Nanobody design against a YdaS/YdaT antitoxin

The target is a YdaS/YdaT antitoxin from Comamonadaceae.

Target sequence: MTTATTEDDKASMKDVAIKAIKLLGGPVEAQRKVQAPTYQSVQSWASNGVPPRYCIRVSELTGIRLDELRPNDWDRYWIAPSAAQPKEASNV

Starting nanobody, numbered sequentially along the chain: QVQLVESGGGLVQAGGSLRLSCAASGYSVSKLFIGWFRQAPGKEREGVAAMTGIAGQALYADSVKGRFTISRDKGKNTVYLQMDSLKPEDTATYYCAAIEITSGSGRYQHWGQGTQVTVSS

Co-folded model of the target and the binder:
Amino acid sequence: MTTATTEDDKASMKDVAIKAIKLLGGPVEAQRKVQAPTYQSVQSWASNGVPPRYCIRVSELTGIRLDELRPNDWDRYWIAPSAAQPKEASNV
Amino acid sequence: QVQLVESGGGLVQAGGSLRLSCAASGYSVSKLFIGWFRQAPGKEREGVAAMTGIAGQALYADSVKGRFTISRDKGKNTVYLQMDSLKPEDTATYYCAAIEITSGSGRYQHWGQGTQVTVSS
């Protein structure tokens, strides 16, 4: 049985986010280290998981794997991103 | 100031193998999240493989799983893409790209010039 429910994944993400915030030194220190807009936004990770845009830096600073931080969708944000081509002559 | 230089591209027959290198300078590869991307003429650039910094987790697009392997050599400050069982549809310009882990950005900031891979049938 390898199929996780949404509730199991949410619980795992919350627990991992709490662990990550603690390893980073609490919400204020975590805000500084990942350059989040407020420490309150970091506090919300305990309810919502670490947002995708912060996962790489959190993983580097804490050692937590990306698939632990976001079990359901970690590969959708980092391996097949929609990226702008490097075009020197690009217009608006 | 991070510079990335790809090498190892070339012409190969279907079923063959190539190993691409992405040599980084100006920053340690252990502080970079490195991804490989490819772009065929007339197509959008697409992600192929990526590797996390400290955790060392490898990530692959479904189209290359089991055929491509990403790895790194910290001593040479280089990331590799071993490409096996190549198919004509793998023909593209391959780019390495990097995210500086300390930047707070989740988007690739640095790109190499590209190396051409051509797989003939």

Every structure and binding call here is a prediction from a modelled interface, not a measurement.

Candidate 1 puts G53P and L59I into the binder's CDR2. The starting design has no reliable placement on the target, so neither old residue has assignable contacts. The pair is expected to leave binding about as it is. The variant also fails to settle on a site, leaving no contacts to interpret. The start remains the working design.

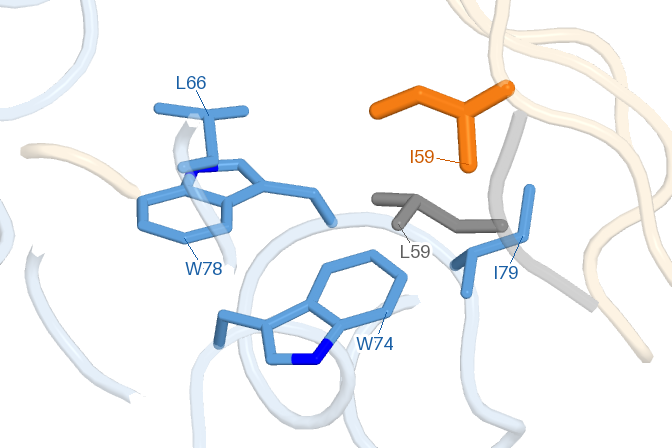
L59I near target L66, W74, W78 and I79, with the old side chain gray, the new one orange and target residues blue. Throughout, dashed lines are the polar contacts of just the one model drawn; only those that persist from model to model count as bonds in the text.

Candidate 2 makes I54T in CDR2 and I101V in CDR3, again with no earlier contacts to go on. For this binder, predicted association with the target is favored over the working design. A defined pose appears: T54 hydrogen-bonds to target E60 through both backbone and side chain, and V101 rests against target I56 and E60. A hydroxyl plausibly suits that carboxylate better than isoleucine's hydrocarbon does, though the two effects cannot be separated. Both mutations carry forward.

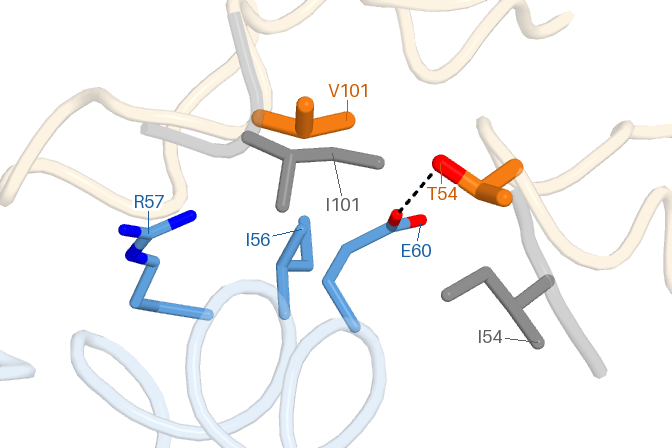
I101V and I54T with target I56, R57 and E60.

Candidate 3 combines Q57R, V101K and G104N. Binder Q57 lies against target R65, V101 against target I56 and E60, and G104 grazes target R53. The computed binding call is greatly weakened relative to the working design, and the variant can no longer be placed reliably. An arginine beside target R65 may be repelled, and a lysine may fit poorly against the nonpolar target I56. The candidate is dropped.

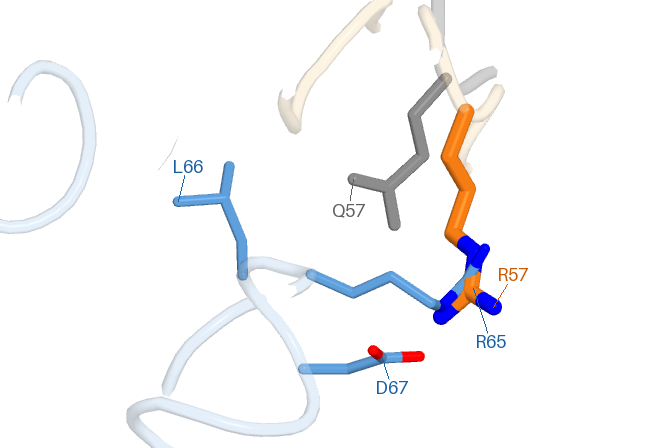
Q57R, overlaid on the earlier design's pose, with target R65, L66 and D67.

Candidate 4 carries A55T, T102E and G106T. The old residues make only glancing contacts: A55 with target E60, T102 with target Q35 and R57, and G106 with target R53, I56, W78 and A83. The modelled interface is likely about equal to that of the working design, which stays. T106 now meets target P52 and binder L59 gains target L66, while T55 and E102 remain marginal. The added packing may be too modest to matter, or offset by the other changes.

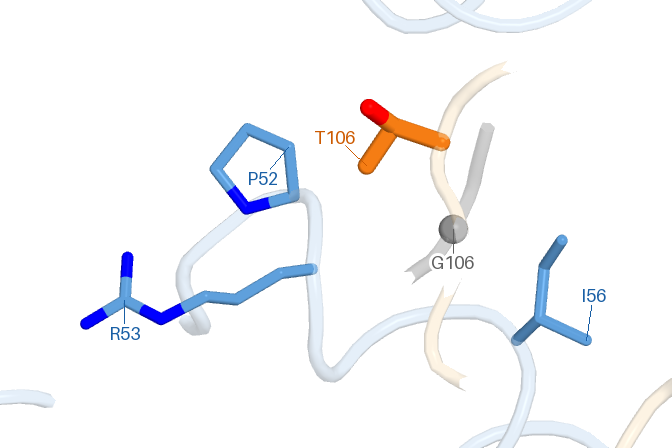
G106T with target P52, R53 and I56.

Candidate 5 makes T54L, Q57N and R107E. T54 hydrogen-bonds to target E60, Q57 leans on target R65, and R107 contacts target Q85. Set against the working design, the variant is predicted to bind more weakly and is not kept. It has no dependable pose. Leucine returns a branched hydrocarbon to position 54, as in the unplaced start, which makes T54L a reasonable suspect without isolating it.

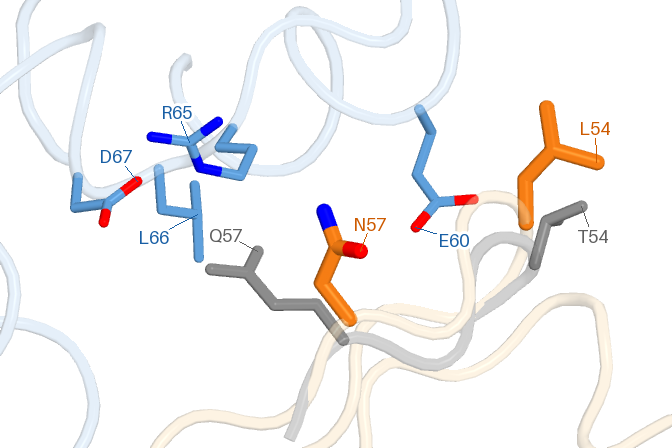
Q57N and T54L with target E60, R65, L66 and D67.

Candidate 6 brings T52S, G53S and T102D. Binder T52 sits against target L66, the G53 backbone bonds to target E60, and T102 skims target Q35 and R57. The predicted effect on binding is roughly neutral. D102 forms a salt bridge with target R57, but S52 has no steady contact and S53 only brushes target E60. The gain and losses may cancel, and the working design stands.

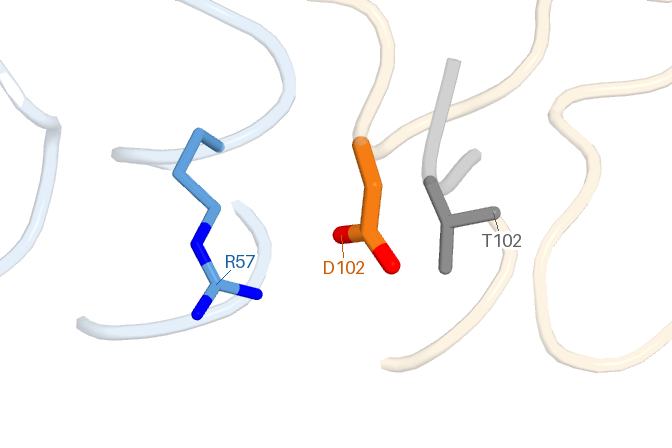
T102D with target R57.

Candidate 7 pairs G104N with G106T. Both glycines graze target R53, and G106 also comes close to target I56, W78 and A83. The pair is expected to improve binding greatly. N104 hydrogen-bonds to the backbone of target V34 and lies against target Y54, while T106 meets target P52 and Y77. Binder T102 also gains packing and a backbone hydrogen bond with target R57. The new side chains probably fill empty space and steady a flexible CDR3. Neither brought a gain in its earlier combination, so they may work together. Both join the working design.

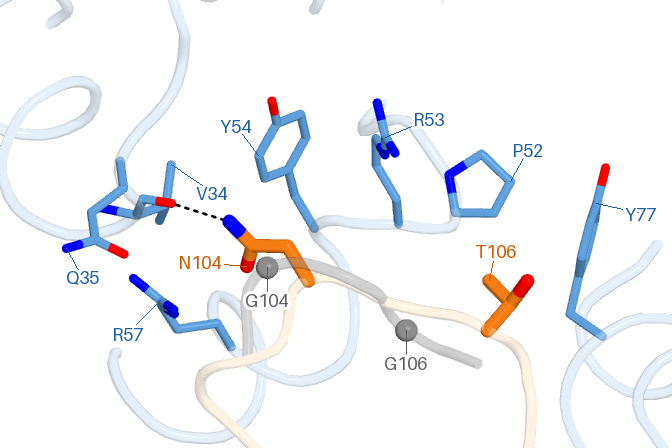
G106T and G104N with target V34, Q35, P52, R53, Y54, R57 and Y77.

Candidate 8 makes A58G, T102P and Y108W. The A58 backbone bonds to target R65, and T102 both touches and bonds to target R57. Y108 bonds to the backbone of target W78 and rests on that residue and target A83. Predicted association is strongly disfavored relative to the working design. G58 and W108 preserve their contacts, but P102 loses the backbone bond and binder V101 leaves target I56. Proline, which lacks an amide hydrogen and restricts the backbone, may distort the loop. None is kept.

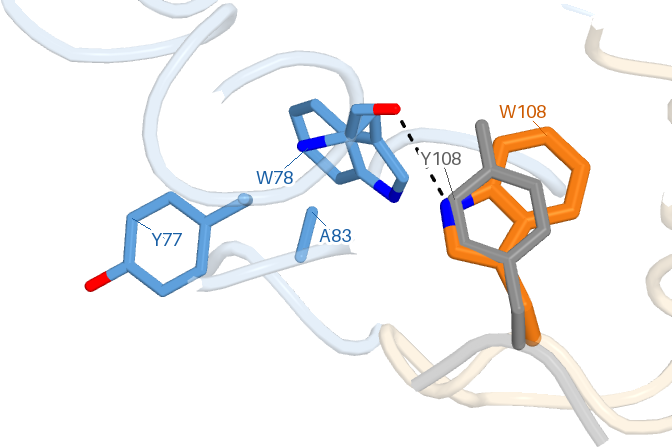
Y108W with target Y77, W78 and A83.

Candidate 9 carries T54W, N104H and S105D. T54 bonds to and presses against target E60, N104 engages target V34 and Y54, and S105 brushes target R53 and I56. The computed call is much weaker binding than the working design, which stays. W54 keeps only the backbone bond, and binder T102 loses its hold on target R57. H104 retains the asparagine's contacts and adds target Q35, while D105 stays marginal. Extra bulk at 54 or 104 may unseat neighboring residues.

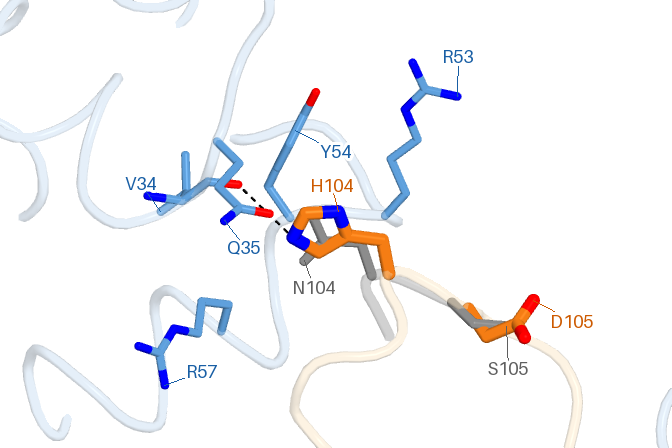
N104H and S105D with target V34, Q35, R53, Y54 and R57.

Candidate 10 pairs L59W with S105A. Binder L59 nestles against target L66, D67 and W74, and S105 lightly meets target R53 and I56. The modelled interface is likely worse than that of the working design. W59 trades target D67 for R65, A105 makes little contact, and binder T106 shifts from target Y77 to R53. The indole may be too large for the leucine's space, though the CDR3 shift could also contribute. Both are discarded.

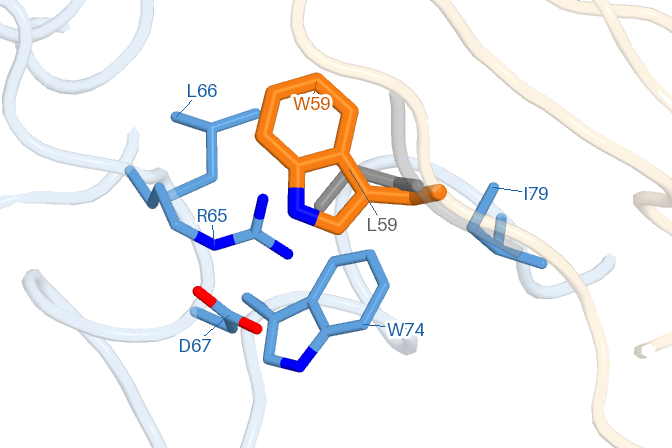
L59W with target R65, L66, D67, W74 and I79.

Candidate 11 combines T52Y, Q57N and N104W. T52 skims target S59, E60 and L66. Q57 bonds to the target G63 backbone and leans on target R65, while N104 bonds to the target V34 backbone beside target Y54. Versus the working design, the variant is predicted to bind far more weakly and is dropped. Y52 gains packing with target R65 and L66 and a bond to the latter's backbone, and W104 spreads over target V34, Q35, Y54 and R57. However, the bonds to target G63 and V34 vanish, as does T102's packing against target R57. Added aromatic surface apparently cannot make up for these losses.

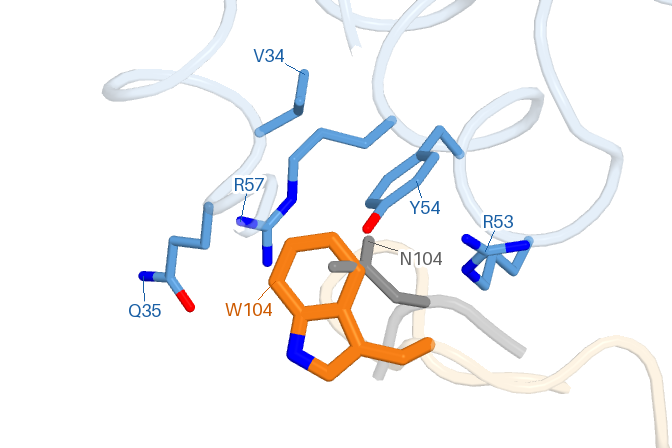
N104W with target V34, Q35, R53, Y54 and R57.

Candidate 12 makes S30R in CDR1, Q57N and R107E. S30 grazes target E60, Q57 engages target G63 and R65, and R107 now has no steady partner. The predicted effect on binding is favorable. N57 keeps the glutamine's contacts and adds a hydrogen bond to target S59, while R30 and E107 only brush target E60 and P86, respectively. Binder T52 settles against target E60 as T54 loses its side-chain bond there, so that bond seems dispensable. The shorter amide may fit better, but Q57N also appeared in two losing candidates and cannot take sole credit. All three carry forward.

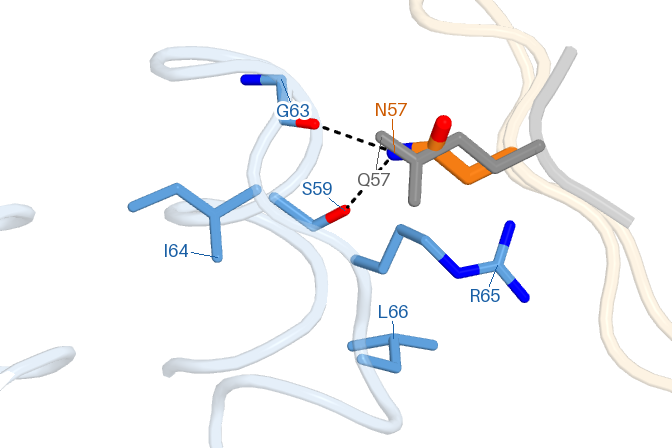
Q57N with target S59, G63, I64, R65 and L66.

Candidate 13 pairs V101E with T102G. V101 sits against target I56, R57 and E60, and T102 holds target R57 by packing and a backbone bond. The pair is expected to weaken binding. E101 puts its negative charge close to target E60, G102 keeps only the backbone bond, and binder N57 loses its bond to target G63. Charge repulsion and lost packing are the likely costs. The working design is unchanged.

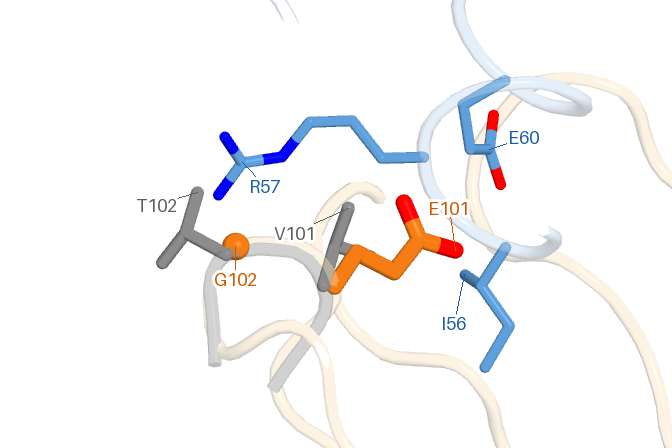
V101E and T102G with target I56, R57 and E60.

Candidate 14 carries F33I and Y108M. F33, in CDR1, rests on target I56, L66 and W78. Y108 lies against target W78 and A83 and bonds to the W78 backbone. For this binder, predicted association is strongly disfavored relative to the working design. I33 reaches only target I56, and M108 hardly meets target W78. The pose shifts, moving binder F37 from target A83 to I79 and rearranging the bonds to target E60. Removing both rings probably leaves the hydrophobic patch around target W78 poorly covered. Neither is kept.

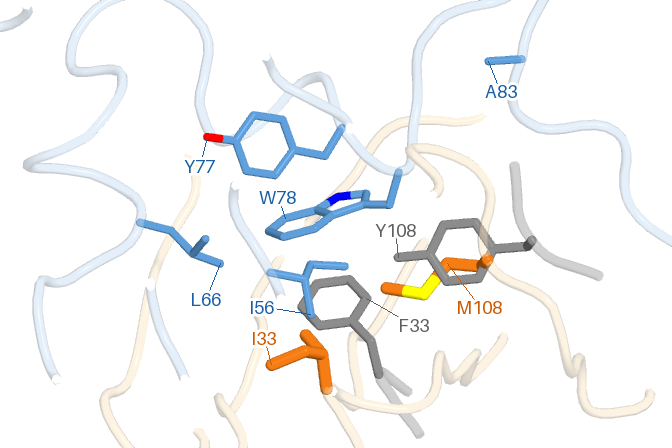
F33I and Y108M with target I56, L66, Y77, W78 and A83.

Candidate 15 makes the reversions N57Q and T106G. N57 bonds to target S59 and G63 and leans on target R65, while T106 meets target P52 and Y77. The computed binding call is greatly weakened relative to the working design, which stays. Q57 bonds instead to target L66 and D67, G106 only skims target R53, and binder G53 and A55 lose their backbone bonds to target E60, although T54 regains its side-chain bond. N57 and T106 may help seat their loops, but their shares cannot be separated.

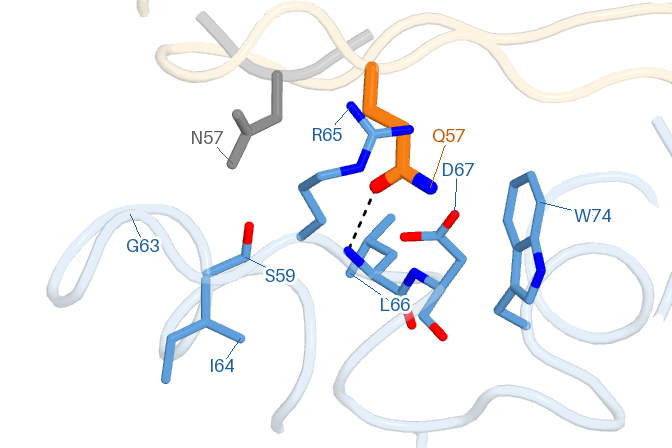
N57Q with target S59, G63, I64, R65, L66, D67 and W74.

Candidate 16 combines A55V, A58D and N104S. The A55 and A58 backbones bond to target E60 and R65, respectively. N104 touches target Y54 and now bonds to target R57 as well as V34. The modelled interface is likely far worse than that of the working design. D58 adds a salt bridge to target R65, but V55 loses steady contact and S104 keeps only target Y54. Serine is probably too short for the asparagine's bonds, and valine may disturb the CDR2 turn. The candidate is dropped.

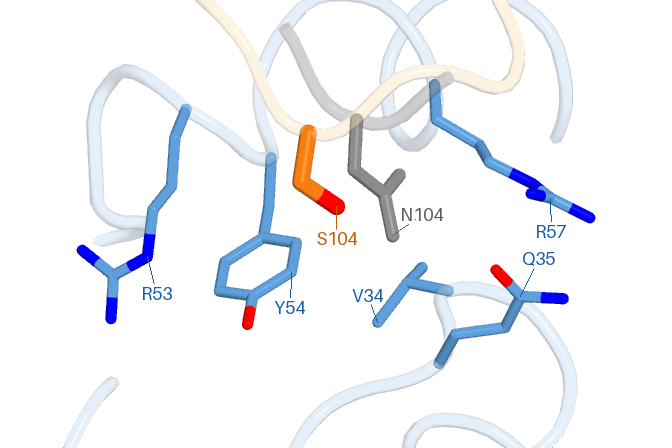
N104S with target V34, Q35, R53, Y54 and R57.

Candidate 17 pairs F33L with V101I. F33 spans target I56, L66 and W78, and V101 meets target I56, R57 and E60. Compared with the working design, the variant is predicted to bind more weakly and is not kept. I101 has the same partners as valine, whereas L33 retains only target I56. Binder T52's packing and A55's bond at target E60 also go. As with isoleucine at 33, an aliphatic side chain seems to lack the ring's reach.

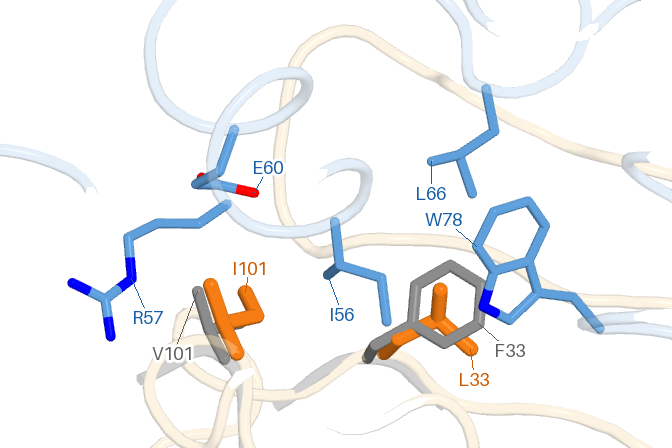
V101I and F33L with target I56, R57, E60, L66 and W78.

Candidate 18 makes F33E and A58G. F33 covers target I56, L66 and W78, and the A58 backbone bonds to target R65. The predicted effect on binding is severely detrimental, and no reliable pose remains. A carboxylate in this hydrophobic patch is the likelier cause, since G58 kept its bond in candidate 8, though glycine may also loosen the loop. Both are discarded.

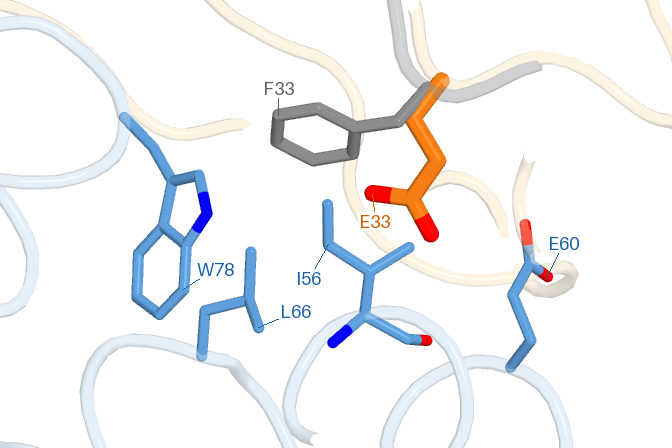
F33E, overlaid on the earlier design's pose, with target I56, E60, L66 and W78.

The best design overall is candidate 12, which carries S30R, I54T, Q57N, I101V, G104N, G106T and R107E. It has a confidently modelled interface and is predicted to bind far better than the start.

Final sequence: QVQLVESGGGLVQAGGSLRLSCAASGYSVRKLFIGWFRQAPGKEREGVAAMTGTAGNALYADSVKGRFTISRDKGKNTVYLQMDSLKPEDTATYYCAAIEVTSNSTEYQHWGQGTQVTVSS

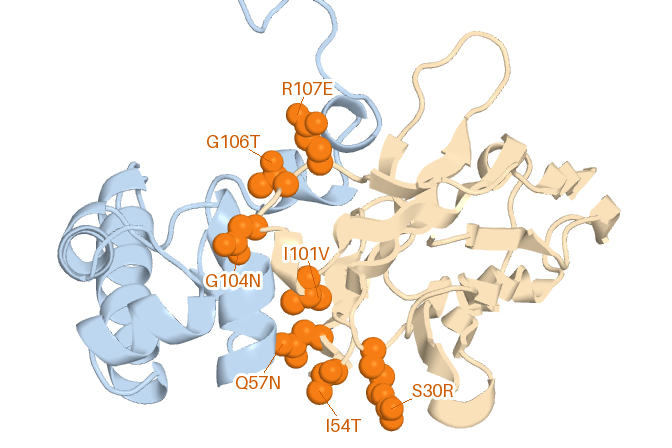
The whole final complex, with the target pale blue, the binder pale orange and side chains that differ from the start as orange spheres.

The predictions favor a binder that covers the target's hydrophobic patch of I56, L66 and W78 with an aromatic F33. Binder Y108 flanks it at target W78, and a moderately sized L59 reaches target L66 and W74. Binder I99 on target I56, and framework F37, R45, G47 and W111 along target I79, A83 and A84, extend the interface, though none of these is varied.

In CDR2, the predictions favor small residues at 52 to 55, including threonine at 54, with the backbone bonding to target E60. They also favor a short amide at 57 for target S59 and G63, beside the A58 backbone bond to target R65. In CDR3, they favor a compact nonpolar V101, a residue at 102 that keeps its backbone bond to target R57, an asparagine at 104 bridging target V34 and R57, and a threonine at 106 against target P52 and Y77.

The changes to avoid are loss of the ring at 33, charge at 33 or 101, large hydrophobic residues at 54, tryptophan at 59, proline at 102, replacement of N104, and a return to glycine at 106. These preferences are inferred from mutations made in groups. Across those groups, a new salt bridge or a larger ring brings no predicted gain when existing hydrogen bonds or packing are lost along the way.